Client: What surface does this nanobody cover on its target, an AAA family ATPase from Ignatzschineriaceae?

Target sequence: MKIAIVGPSGVGKSTIAAALGSHYAIKAYEFDAIYWDLTQDNYVKNQEEVMSHQITLILKQNEWIMEGAYDRRMMAFFEASSVIFRVKTPYSRIVFRLVKRYLLAKLTKKKPIESWKNTIELLKFSKKFEARLDHFFEENPVFLNKLVVVADAAECIETIDNLDCCGL

Starting nanobody: QVQLQESGGGLVQPGGSLRLSCAASGDVSGIFDMGWYRQSPGKQRELVATILRGGETYHVYSVKGRFTISRENAKNAWYLQMNSLKPEDTGVYYCHAFYKGLRHSWGQGTQVTVSS

The two are predicted to dock like this:
């Protein structure tokens, strides 16, 4: 079983990927770990050849979960997947989560400056990425036949499993 | 298993209209995505329009503004309203469902011919 999870930062992709990985005993990967050179102290992009090699190694696995805030860069995973989960949460919930994180950081005296400006940038990125992702699927309609919009891991499990809910 | 049956195809003049219907039967409670595909002579089957679980619709650029997908959940049916038909729209139209267990179902296809 090969699962792709796509959506903007702050929408809960990593939480969903971890929950599915635990539930199905499948290794979950983050595309950020392919995109960034983890041997560096700063955010340094990997060379294209290194990214291509890492993508190939994961795609050789019989089972995987790949999550990311990328469109074109994740295309090989979209192609190889059995399902593409697009994670959407009402924008008001994203705002609430990010404001809550900011307030908790202030109350615990951790990273207060990062929270305010980073919260605004995360909100802007989220809106931009949602529109970019809409455009990507309009240009690549082959992926729509395995695309499911979800809000959480429970909806993902309902999509994957052939079980009757409710009525038992 | 979900079974699909198309209807509403036929011969029509350029600029004319048709409405395709797809009826689903069997274990229909698990359907997530509903769609229409077409296969033109000598080409691969391609997506025309889809309606996602949340009600969002998508139409490919070549039919945007002319075709409209819709659904009627009470009847487990979805439709393709095709307006301003062109000779390029000629082909076999298939309904499609994506449902529980990561399964796909296809109809048998209905012919649409746009010719003077």
């Amino acid at each position: 079983m090969k699962i792709a999870i796509v959506g903007p930062s702050g929408v809960g992709k990593s939480t969903i990927a971890a929950a599915l990985g635990s539930h199905y005993a499948i290794k979950a990967y983050e595309f950020d770990a392919i995109y960034w050179d983890l041997t560096q102290d700063n955010y340094v992009k990997n060379q294209e050849e290194v990214m291509s090699h890492q993508i190939t190694l994961i795609l050789k696995q019989n089972e995987w979960i790949m999550e990311g805030a990328y469109d074109r860069r994740m295309m090989a995973f979209f192609e190889a997947s059995s399902v593409i989960f697009r994670v959407k949460t009402p924008y008001s919930r994203i705002v609430f989560r990010l404001v809550k994180r900011y307030l908790l950081a202030k109350l615990t005296k951790k990273k207060p400056i990062e929270s305010w400006k980073n919260t605004i940038e995360l909100l802007k990125f989220s809106k931009k990425f949602e529109a970019r992702l809409d455009h990507f699927f309009e240009e690549n309609p082959v992926f729509l036949n395995k695309l499911v919009v979800v809000a959480d891991a429970a909806e993902c499990i309902e999509t994957i499993d052939n079980l009757d809910c409710c009525g038992l | 298993q979900v079974q699909l049956q198309e209807s509403g195809g036929g011969l029509v003049q350029p600029g004319g209209s048709l409405r395709l219907s797809c009826a689903a039967s069997g274990d229909v409670s698990g359907i997530f995505d509903m769609g229409w595909y077409r296969q033109s002579p000598g080409k691969q089957r391609e997506l025309v329009a889809t309606i996602l679980r949340g009600g969002e619709t998508y139409h490919v650029y070549s039919v945007k503004g002319r075709f409209t997908i819709s659904r009627e959940n009470a009847k487990n049916a979805w439709y393709l309203q095709m307006n301003s038909l062109k000779p390029e729209d000629t082909g076999v139209y298939y309904c499609h469902a994506f449902y529980k267990g990561l399964r796909h179902s296809w109809g048998q296809g209905t012919q649409v011919t746009v010719s003077s």

Consultant: It covers a patch toward the target's C-terminal end, including helix residues E138, L144 and T159, loop residue N145, and strand residues V83 and V148. Numbering is sequential along each chain, with no antibody scheme. Every structure and change in binding here is computed, and none is confirmed by measurement.

Client: Consider two swaps in the binder's CDR1, D to S at position 27 and D to Y at position 33. Do they raise, lower or preserve binding?

Consultant: They raise predicted binding greatly, and this variant becomes the incumbent, the best so far. Binder D27 sits near the like charge of target D164, a repulsion that serine probably relieves without making steady contact. D33 only grazes target L144, L147 and V148, whereas tyrosine packs against L144 and N145. Binder L52 also takes over from L47 and T50 against L144. Either swap could drive the gain.

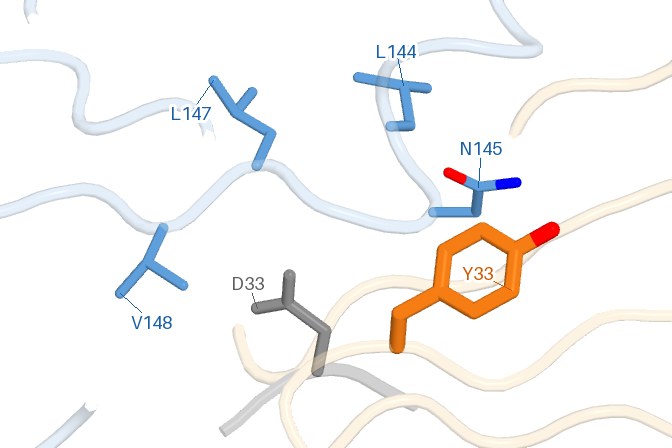
D to Y at position 33 near target L144, N145, L147 and V148, with the old side chain gray, the new one orange and target residues blue. In every panel, a dashed line is a polar contact in that particular model; the description keeps to bonds found in a majority of the models.

Client: Would Y to L at position 33, with G to A at position 101 in CDR3, make a stronger or weaker candidate?

Consultant: Far weaker, the predictions suggest. In the incumbent, Y33 rests on target L144 and N145, and G101 forms a backbone-to-backbone hydrogen bond with target T159. The variant has no reliable pose, so its contacts are unknown. Leucine may suit that partly polar spot poorly, or alanine may disturb the loop.

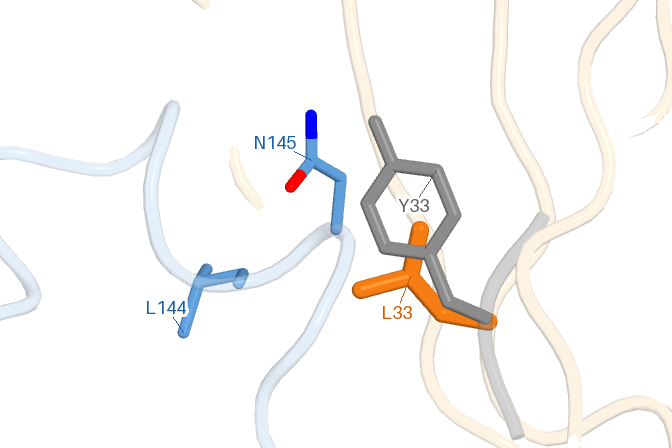
Y to L at position 33, overlaid on the incumbent's pose near target L144 and N145.

Client: Would Y to D at position 58 in CDR2, with F to Y at position 98 in CDR3, be worth keeping?

Consultant: No, predicted binding declines steeply. Y58 lies against target E138 and L144, and F98 against target N145, K146 and V148. The variant cannot be placed with confidence, but aspartate could repel E138, and the added hydroxyl at 98 might be buried without a partner.

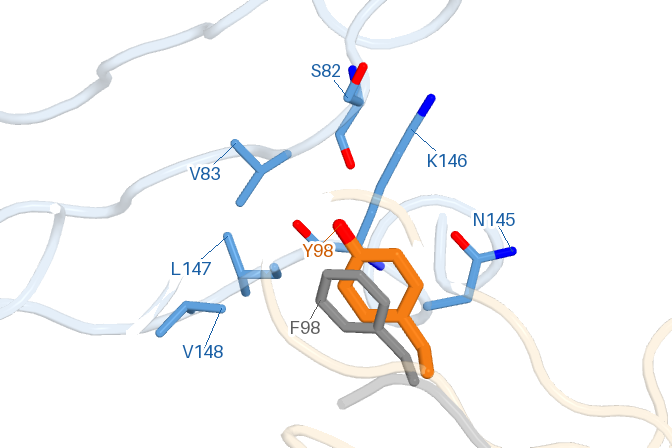
F to Y at position 98, overlaid near target V83, N145, K146 and V148.

Client: True or false: with Y to M at position 33 and F to L at position 98, it binds less tightly than the incumbent.

Consultant: True, far less tightly by prediction. Both swaps remove aromatic rings that touch target N145, and no dependable pose remains. The replacements are still hydrophobic, so greasiness alone seems insufficient for at least one site.

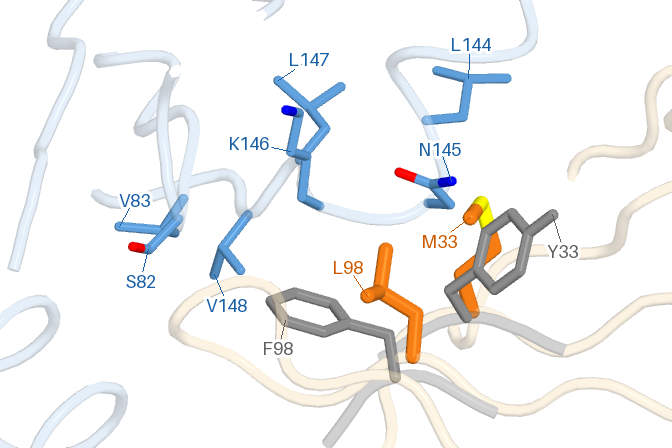
Y to M at position 33 and F to L at position 98, overlaid near target L144, N145 and V148.

Client: Consider G to L at position 101 and L to W at position 102. What happens to binding?

Consultant: It falls sharply in the prediction. Next to G101's backbone bond, binder L102 nestles against target M1, V83 and I160, a hydrophobic cluster suited to leucine. Enlarging both residues may crowd this CDR3 segment, though the variant's placement is too uncertain to tell.

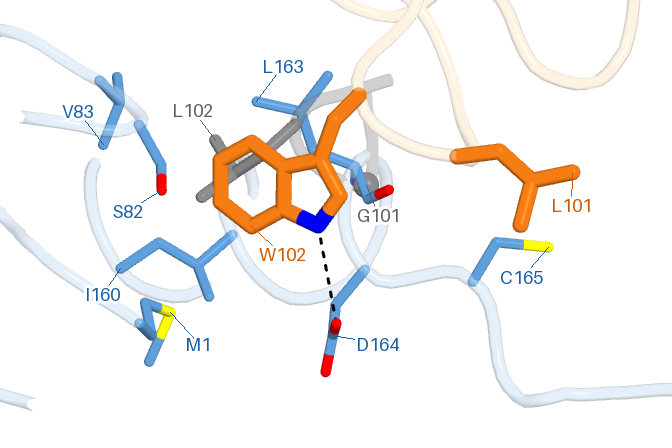
G to L at position 101 and L to W at position 102, near target M1, V83 and I160.

Client: Is F to S at position 32 in CDR1, with L to F at position 102, stronger or weaker?

Consultant: Much weaker, as modelled, with no convincing pose. F32 covers target V148 and T159, which little serine could hardly do, and a rigid ring at 102 may fit the hydrophobic cluster badly. The two effects cannot be separated.

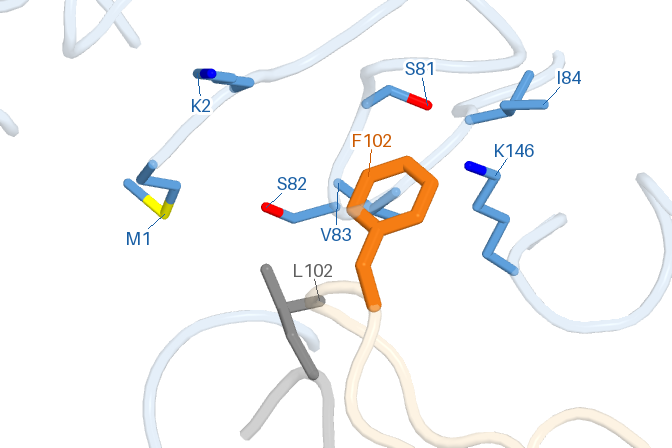
L to F at position 102, overlaid near target M1, V83 and K146.

Client: If I adopt Y to E at position 33 and Y to I at position 58, are they worth keeping?

Consultant: No, computed binding drops heavily. These tyrosines both touch target L144, and without them the binder finds no settled position. Glutamate may bring an unpaired charge to that leucine, while isoleucine lacks a ring's broad face.

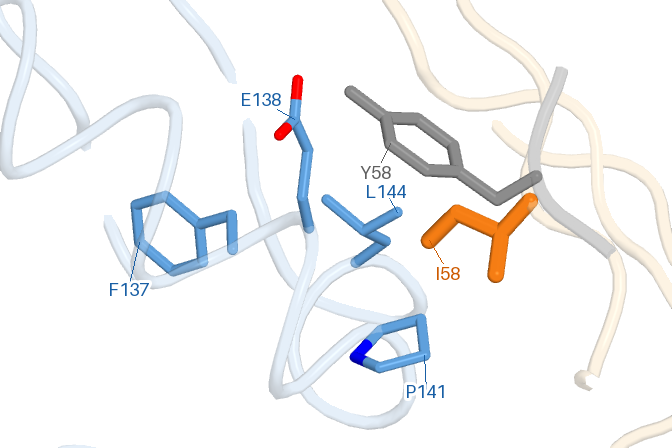
Y to I at position 58, overlaid near target E138, P141 and L144.

Client: True or false: F to L at position 32, with L to D at position 52 in CDR2, weakens binding.

Consultant: True, and the predicted loss is large. F32 contacts target V148 and T159, and L52 leans on target L144. Leucine keeps position 32 hydrophobic, whereas aspartate puts a charge beside a nonpolar side chain. That makes 52 the likelier cause, but there is no trustworthy pose to check.

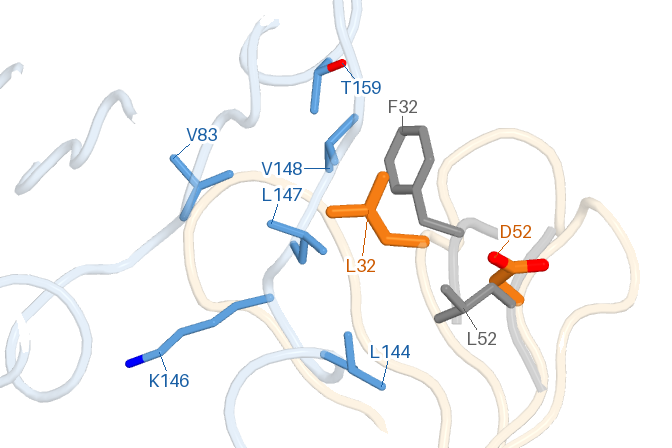
F to L at position 32 and L to D at position 52, overlaid near target L144, V148 and T159.

Client: Consider Y to I at position 58 with G to F at position 101. Does binding rise, fall or hold?

Consultant: It is predicted to fall a long way, and the binding mode is unresolved. The ring against target E138 and L144 goes, and a bulky group arrives where the binder's backbone meets target T159. Isoleucine at 58 now features in two losses, though never alone.

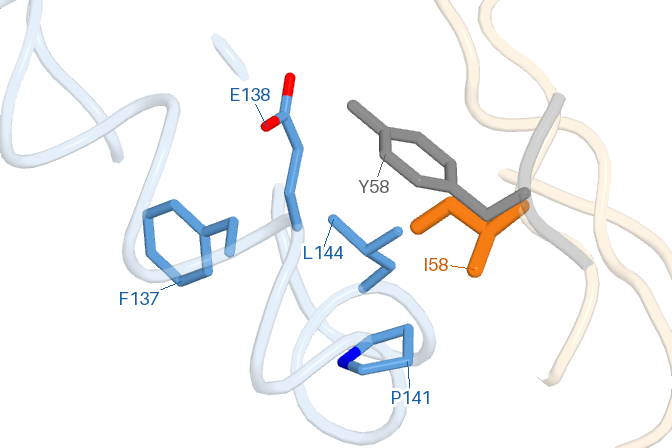
Y to I at position 58, overlaid near target F137, E138, P141 and L144.

Client: Would Y to G at position 58, with L to F at position 102, be stronger or weaker?

Consultant: Far weaker, according to the modelling, which yields no credible arrangement. Glycine leaves no side chain to cover target E138 and L144, and phenylalanine may again be too bulky for target M1, V83 and I160.

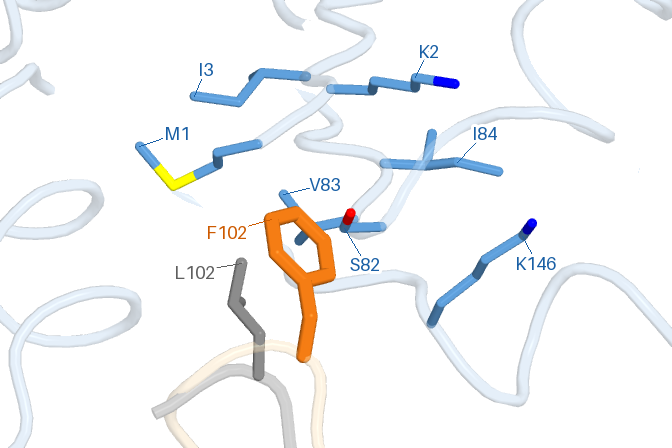
L to F at position 102, overlaid near target M1, I3 and V83.

Client: Is L to W at position 102, with H to L at position 104 in CDR3, worth adopting?

Consultant: No, expected binding is much poorer, with no clear pose. H104 only brushes target N145, so suspicion falls more on tryptophan overfilling leucine's place. Every trial with a ring at 102 has lost, although each includes a second swap.

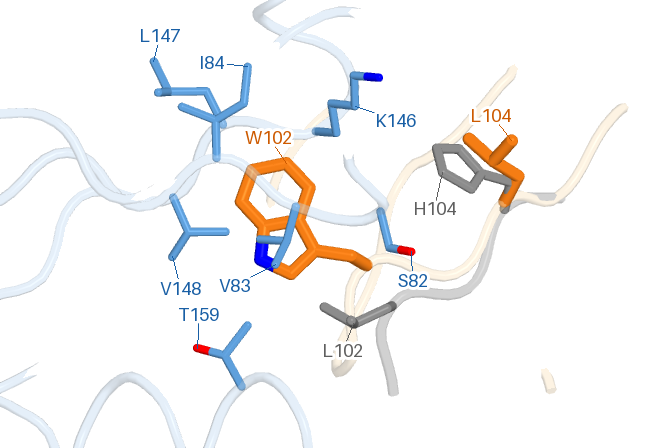
L to W at position 102 and H to L at position 104, overlaid near target V83, K146 and V148.

Client: True or false: G to D at position 101, with R to Q at position 103 in CDR3, loosens binding.

Consultant: True, markedly so in the prediction, which cannot locate the binder reliably. R103 has no lasting target contact, so I suspect the loss of glycine, whose flexibility may help the backbone reach target T159. Both swaps also make the loop more negative near a target stretch containing E158 and D164.

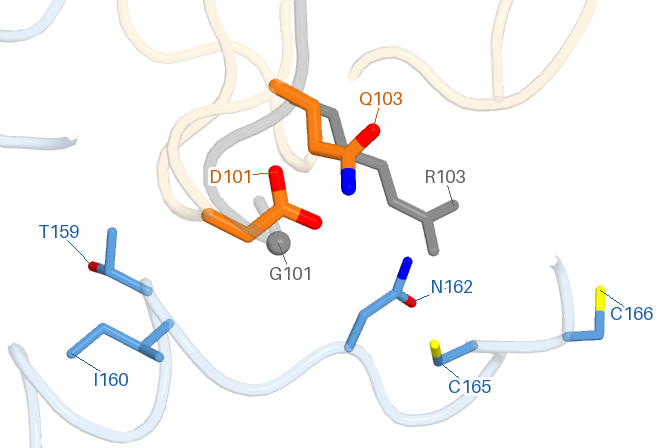
G to D at position 101 and R to Q at position 103, overlaid near target T159, I160 and N162.

Client: Consider Y to L at position 33 with H to S at position 104. Which way does binding move?

Consultant: Steeply down, by prediction, leaving the pose in doubt. With G101 intact this time and H104 only lightly touching target N145, the evidence leans toward leucine being a poor substitute for tyrosine against target L144 and N145.

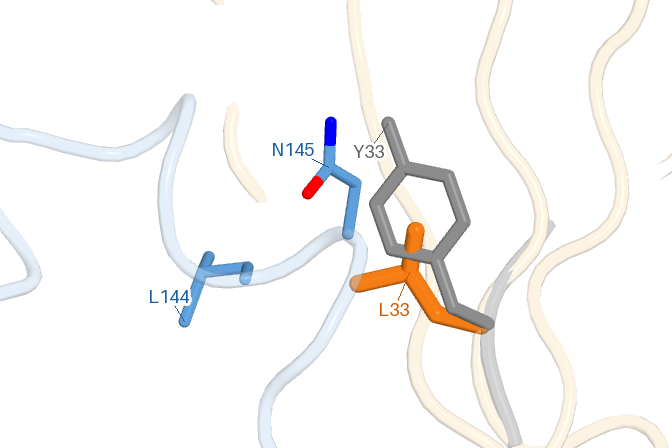
Y to L at position 33, overlaid near target L144 and N145.

Client: Would F to L at position 32, with Y to N at position 33, give a stronger or weaker candidate?

Consultant: Far stronger, the predictions indicate, and it becomes the incumbent. N33 trades tyrosine's packing for hydrogen bonds to the backbone of target L144 and L147. Its neutral amide can donate such bonds, which the aspartate, glutamate, leucine and methionine side chains cannot. L32 touches target V148 and T159 more lightly than phenylalanine does. Binder T50 replaces L52 against L144, and H104 settles onto target N145. The new bonds plausibly explain the gain, though neither swap is tested alone.

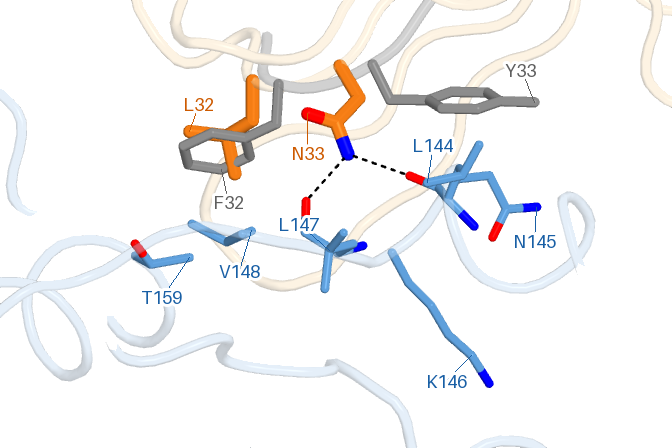
F to L at position 32 and Y to N at position 33, near target L144, L147, V148 and T159.

Client: Would G to P at position 101 and L to M at position 102 be worth keeping?

Consultant: No, predicted binding declines. Proline, which has no backbone NH, loses glycine's hydrogen bond and only skims target T159 and I160. Methionine retains leucine's contacts and adds target S82, while binder R53 gains a salt bridge to target E158 and K100 packs against T159. These gains apparently fail to offset the lost bond.

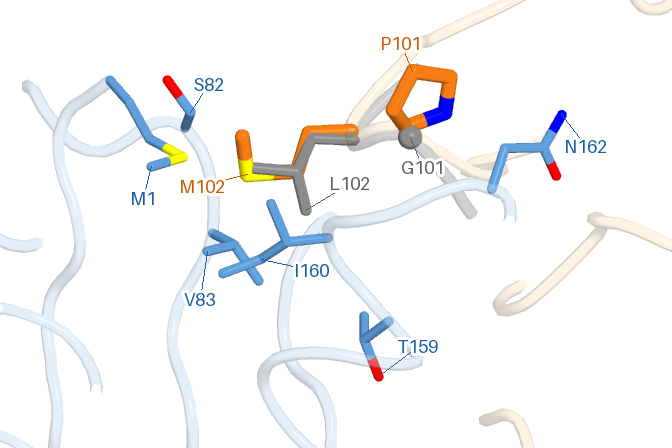
G to P at position 101 and L to M at position 102, near target S82, V83, T159 and I160.

Client: True or false: E to S at position 56 in CDR2, with Y to W at position 58, binds less tightly than the incumbent.

Consultant: False; it is predicted to bind more tightly and becomes the incumbent. Position 56 makes no steady contact before or after. Tryptophan keeps tyrosine's packing on target E138 and L144, extends it to P141, and hydrogen-bonds to E138's backbone. The larger ring probably accounts for the gain, consistent with the losses involving smaller residues here, though serine may contribute.

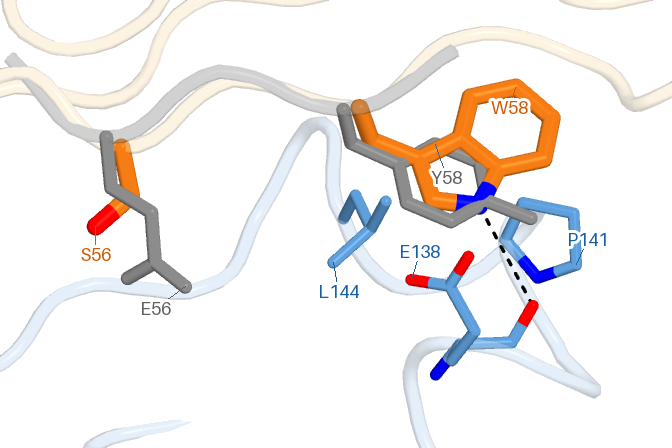
E to S at position 56 and Y to W at position 58, near target E138, P141 and L144.

Client: Which design comes out best, and what does this target want?

Consultant: That last incumbent, carrying S27, L32, N33, S56 and W58. Its modelled interface is confident, and its predicted binding is far better than the starting design's.

Final sequence: QVQLQESGGGLVQPGGSLRLSCAASGSVSGILNMGWYRQSPGKQRELVATILRGGSTWHVYSVKGRFTISRENAKNAWYLQMNSLKPEDTGVYYCHAFYKGLRHSWGQGTQVTVSS

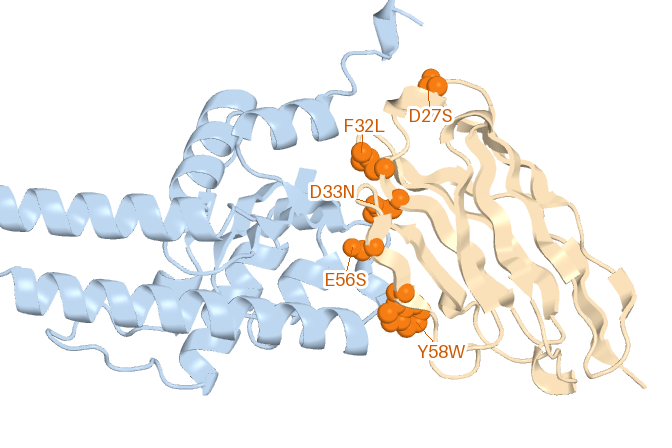
The final complex, with the target pale blue, the binder pale orange and side chains that differ from the start as orange spheres.

Consultant: The predictions favor asparagine at binder position 33, bonding to the backbone of target L144, N145 and L147, and a large aromatic at 58 over target E138, P141 and L144. In CDR3, they favor retaining F98 against target V83, N145, K146 and V148, G101 for its backbone bond to T159, and L102 in the hydrophobic cluster. Around these, binder K64 and K100 pair with target E138 and E158, and binder S29 and Y37 hydrogen-bond to target D164 and N145.

Since the swaps come in pairs, individual preferences remain inferences. The predictions argue against acidic residues at 27, 33, 52 or 58, aliphatic side chains at 33, shrinking 58, replacing glycine at 101, and rings at 102.